The target was a Bacteroides protein annotated as containing a trigger factor C-terminal domain. The site was a largely helical surface of hydrophobic side chains bordered by glutamines.

Target sequence: MNFASAMLLTQIEQLEKTIKDISPEQRHIIEEMKQGITEQGKYFPVDALTVKSMREHGYDVTEEDSGEIERIADKIVINEDELWGAVEIYANERIKQITDDSEEESED

The starting design was a 69-residue minibinder: NDLFFFFEFFLFSSQEPKSAEDVFEVIFFFMEILIQELKENGLHDYAEEVEEYKERIEDIRRDIRRREQ

Its second helix lay along target L8, Q11 and L15, and its third ran past target Q40, M33 and Q26. All structures and binding effects here were computed, and however plausible, none was measured.

## Candidate 1

The F12Y, M31T, N41D and D63N variant showed greatly reduced predicted binding. No reliable pose emerged, leaving only the old contacts as clues. Binder M31 had rested on target L8, and D63 had hydrogen-bonded to target Q26, while F12 and N41 contributed little. Shorter, polar threonine may have covered the leucine poorly.

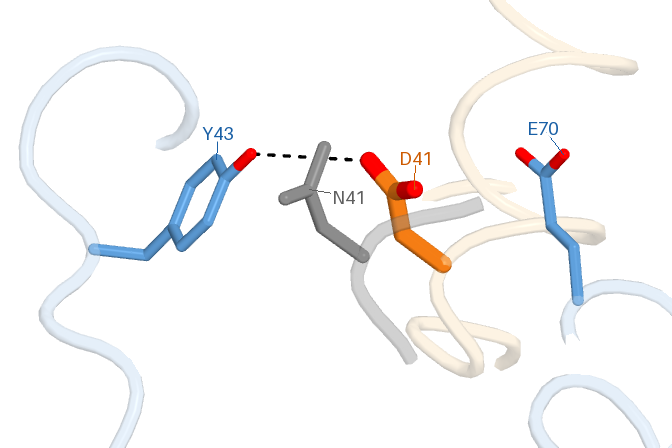
Binder edit N41D is shown with target Y43 and E70, with the old side chain gray, the new one orange and target residues blue. These views use one predicted model apiece and draw its polar contacts as dashes; some don't hold up in repeat predictions, and the text doesn't count them.

## Candidate 2

When it came to L38K, E49K, Y53E and I60L, predicted binding got much worse, and the pose was uncertain. Binder Y53 had covered target M33, G36 and I37, a nonpolar patch where burying glutamate would be costly. E49K also reversed the charge of a hydrogen-bond partner of target Q40.

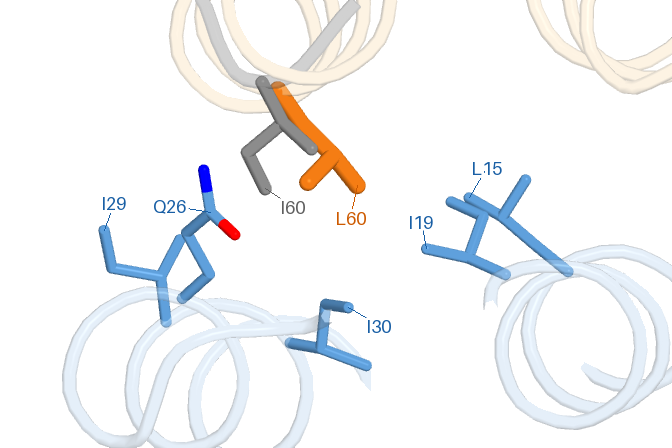
I60L is overlaid on the earlier pose, with target L15, I19, Q26, I29 and I30.

## Candidate 3

The complex with the F12L, Y53V, R56V and D63L variant was predicted to hold far less tightly than the best design so far. It had no dependable pose. The new side chains could reproduce neither R56's salt bridge to target E32 nor D63's hydrogen bond, and valine lacked Y53's reach.

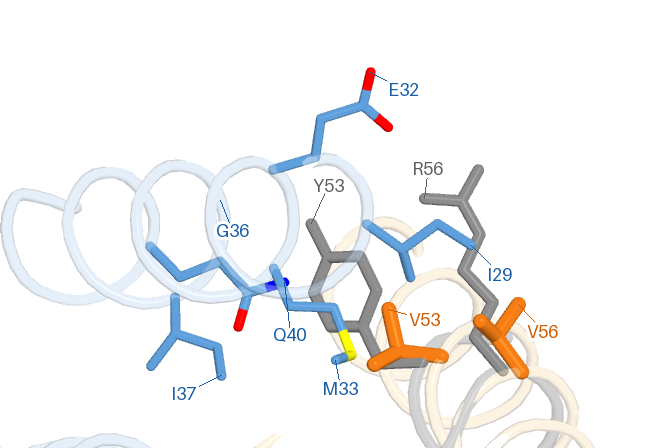
Y53V and R56V are overlaid on the earlier pose, with target I29, E32, M33, G36, I37 and Q40.

## Candidate 4

I33A and L43W in the binder produced looser predicted binding. Binder I33 had only grazed target A4, while L43, in a loop, had leaned on target Y43. Neither replacement kept a steady contact, so the larger aromatic group bought no extra packing.

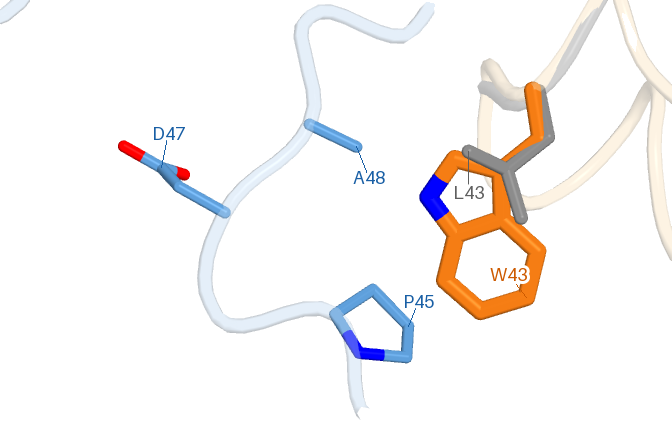
L43W is shown with target P45, D47 and A48, with the old binder overlaid on the new pose.

## Candidate 5

Next to the best design so far, the M31L and E49I variant was predicted to bind worse. Binder L31 still met target L8, but isoleucine could not supply E49's hydrogen bond to target Q40. Binder Y46 lost its backbone hydrogen bond to that glutamine, and I27 lost target L8. A new contact between binder L38 and target Y43 apparently did not compensate.

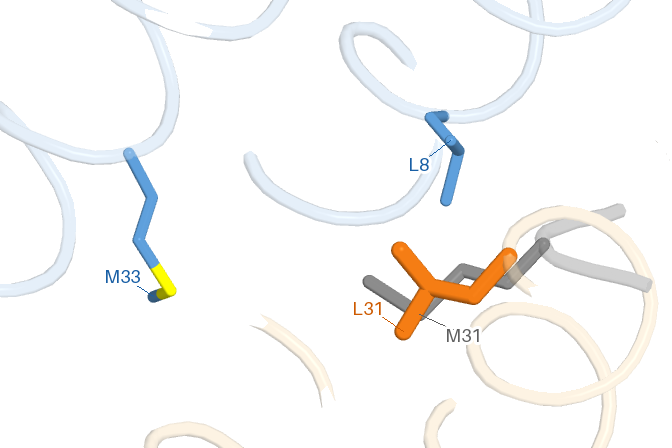
M31L is shown with target L8 and M33.

## Candidate 6

In the F30L, M31F, L34G and I60L variant, the modelled interaction was greatly weakened, with no trustworthy pose. Binder F30, M31 and L34 had together covered target A4, M7 and L8. Glycine removed a side chain from that cluster and may also have destabilized the helix.

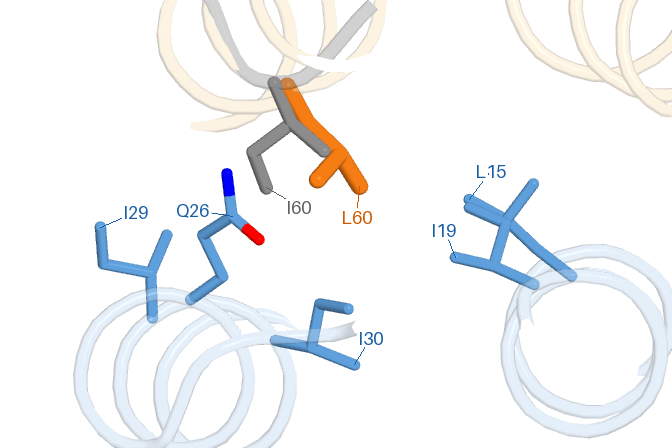
I60L is placed on the earlier pose, beside target L15, I19, Q26, I29 and I30.

## Candidate 7

The V23Y, F24R, E49H and D63E variant showed sharply reduced predicted binding and could not be placed reliably. Binder V23 had touched target Q14 and L15, and F24 had covered target L15 and I19. Putting charged arginine against those hydrocarbon side chains was a plausible cause, though both polar edits also altered hydrogen-bonding residues.

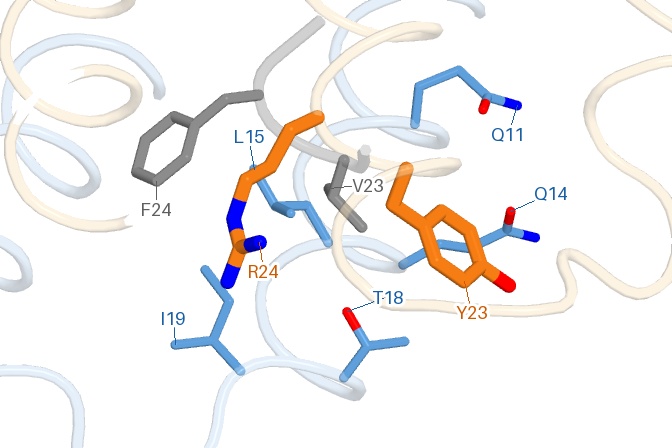
V23Y and F24R are shown with target Q11, Q14, L15, T18 and I19.

## Candidate 8

With K18N, A20L, M31W and Y53M, predicted binding got much worse, and the pose was again unresolved. Binder K18 and A20 had only brushed the target. Tryptophan may have crowded target L8, while methionine lacked the flat ring that Y53 had laid over target G36.

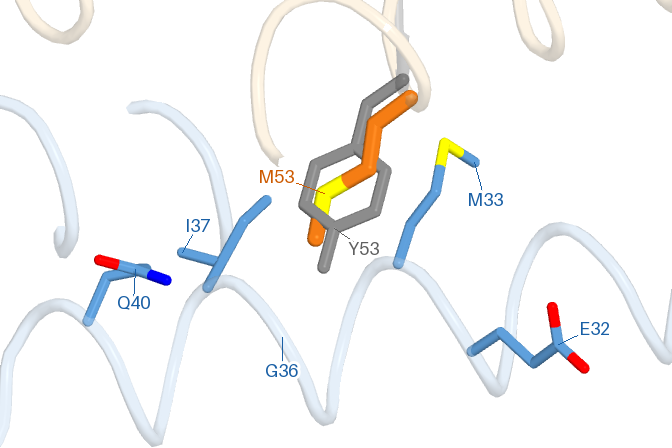
Y53M is shown with target E32, M33, G36, I37 and Q40.

## Candidate 9

The F12V, V26A, Y46K and Y53L variant formed a complex predicted to be far looser, of uncertain geometry. Binder V26 had met target Q11, and Y46 had lain against target Q40 and Y43. Leucine kept position 53 hydrophobic but may have covered its patch less fully.

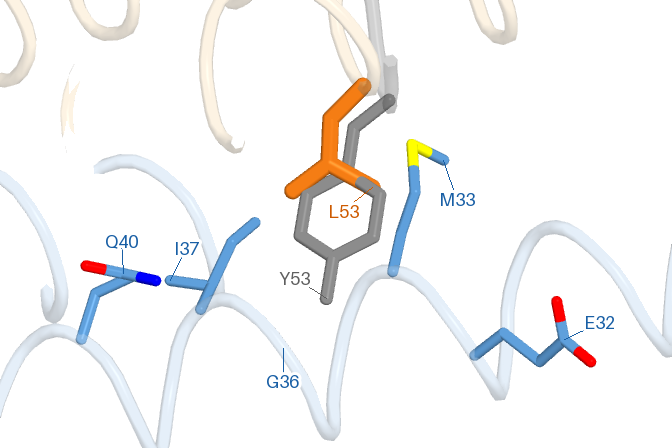
Y53L is shown with target E32, M33, G36, I37 and Q40.

## Candidate 10

E37R and Y53Q in the binder produced much looser predicted binding, without a credible pose. Binder E37 had scarcely reached target N2 and A4, so suspicion fell on replacing the well-packed tyrosine with a polar amide. The charge reversal could not be ruled out, however.

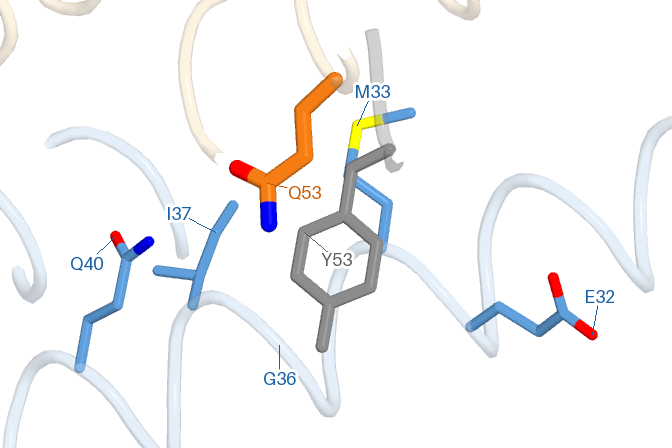
Y53Q is shown with target E32, M33, G36, I37 and Q40.

## Candidate 11

Next to the best design so far, the M31H, E40M, Y46H and I60F variant was predicted to bind worse. Its pose was unreliable. Removing binder E40's negative charge near target E70 might have helped, but histidine brought polarity to target L8, and phenylalanine may have overfilled I60's place against target Q26 and I30.

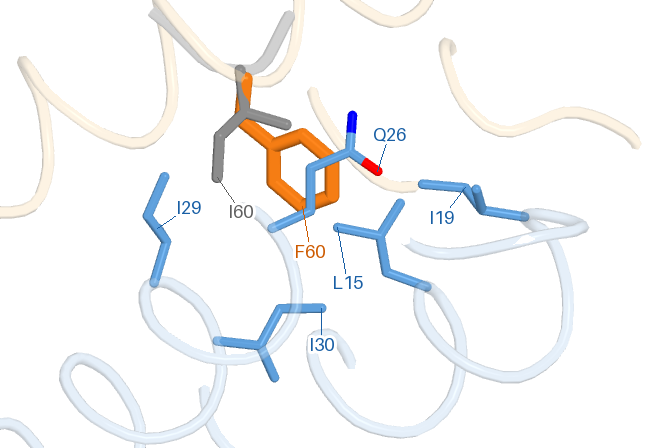
I60F is shown with target L15, I19, Q26, I29 and I30.

## Candidate 12

In the L34Y, E49R, V50I and Y53V variant, the predicted interaction was severely weakened, and no clear pose was found. Tyrosine added bulk where binder L34 had met target A4, while valine again shrank position 53. Binder E49 had hydrogen-bonded to target Q40, which V50 hardly reached. None of the edits tried to this point was kept.

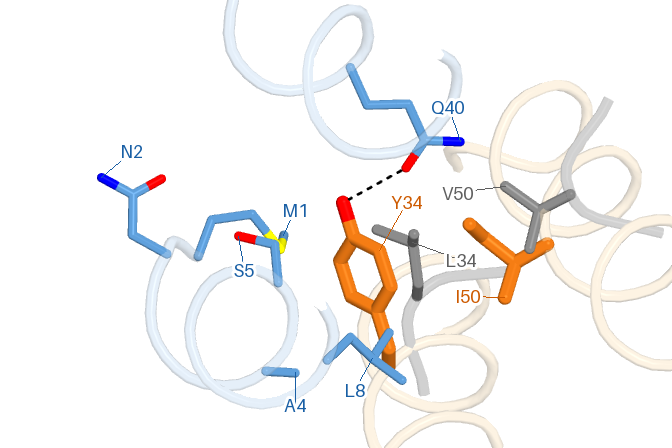
L34Y and V50I are shown with target M1, N2, A4, S5, L8 and Q40.

## Candidate 13

The F30I and I57M variant showed improved predicted binding. Binder I30 kept the phenylalanine's contacts with target M7 and L8 and added A4. Flexible M57 retained target M33 and reached L15, while binder R56 also picked up target M33. Better-fitting hydrophobic shapes probably explained the gain, though the credit could not be divided. Both edits were carried forward.

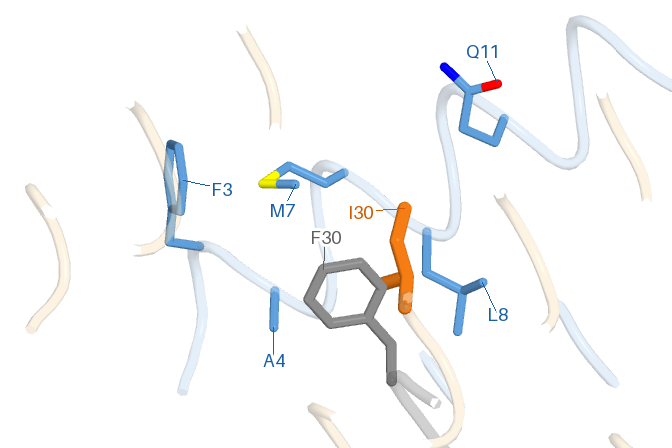
F30I is shown with target F3, A4, M7, L8 and Q11.

## Candidate 14

When it came to L43R, Y46D, V50M and E52Y, predicted binding got better. Binder R43 still lay against target Y43 and added a hydrogen bond to the backbone of target Q40. D46 kept the tyrosine's packing and backbone hydrogen bond with that glutamine, suggesting the ring was dispensable.

Where V50 had skimmed target Q40, the longer M50 reached target L8 and I37. Y52, like the glutamate before it, made no lasting contact. Elsewhere, binder L34 gained target L8 and R67 packed against target D21, while R56 lost target M33. All four edits joined the best design so far.

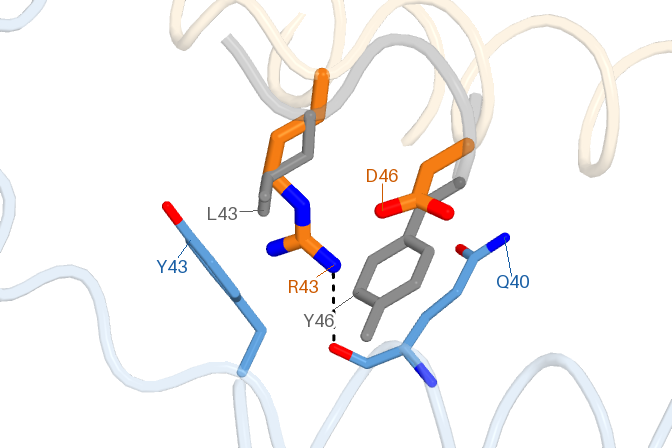
Y46D and L43R are shown with target Q40 and Y43.

## Candidate 15

The complex with the F10Y and V23Y variant was predicted to hold about as tightly as the best design so far. Binder position 10 stayed out of steady contact. Y23 kept target Q11, Q14 and L15 and added T18, but binder I30 lost target A4. This tolerance suggested that candidate 7 had suffered from its other edits, although the background differed. Neither edit was kept.

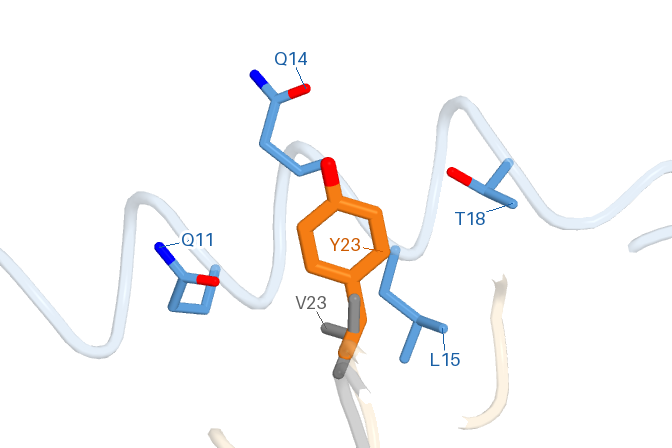
V23Y is shown with target Q11, Q14, L15 and T18.

## Candidate 16

I27V and E49Q in the binder produced roughly equivalent predicted binding. Q49 preserved the hydrogen bond to target Q40, suggesting that a charge was unnecessary there. V27 kept target Q11 but lost L8, I12 and L15, while binder I30 lost target A4 and M50 lost target I37. The contacts did not explain why this cost so little. Neither edit was kept.

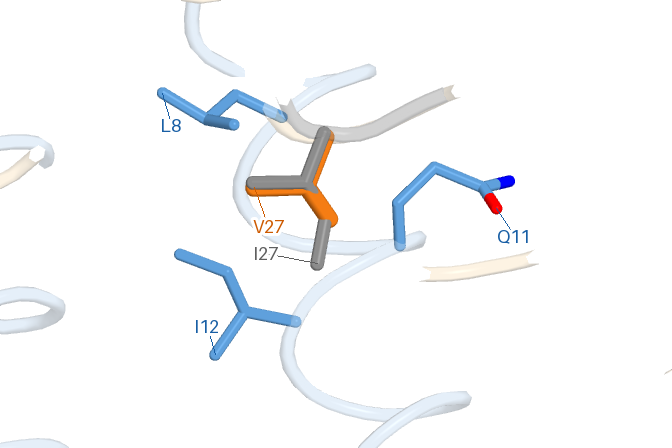
I27V is shown with target L8, Q11 and I12, with the old binder overlaid on the new pose.

## The final design and its target

The best design overall was candidate 14, carrying F30I, L43R, Y46D, V50M, E52Y and I57M. It had a confidently modelled interface and was predicted to bind far better than the start.

Final sequence: NDLFFFFEFFLFSSQEPKSAEDVFEVIFFIMEILIQELKENGRHDDAEEMEYYKERMEDIRRDIRRREQ

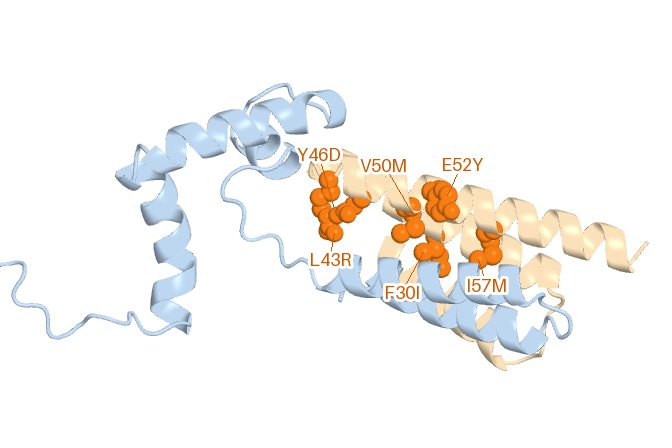
The final complex is shown with the target pale blue, the binder pale orange and side chains that differ from the start as orange spheres.

The predictions favored broad hydrophobic coverage. Binder V23, F24, I27, I30, M31 and L34 covered the target from A4 to I19, with some size tolerance at 23 and 27. Methionines at binder 50 and 57 reached target L8 and I37, and I12, L15 and M33, respectively, while I60 and I64 extended the packing. Tyrosine looked best at binder 53, over target M33, G36 and I37. Every candidate replacing it was predicted to bind far worse, although none changed it alone.

At the edges, the predictions favored hydrogen-bonding partners: binder R43, D46 and glutamate or glutamine at 49 around target Q40, D63 for target Q26, and R67 for the backbone of target D21. With the caution that edits always came in groups, they argued against removing those hydrogen bonds, putting glycine in the second helix, or placing charged or polar side chains against the hydrophobic patches.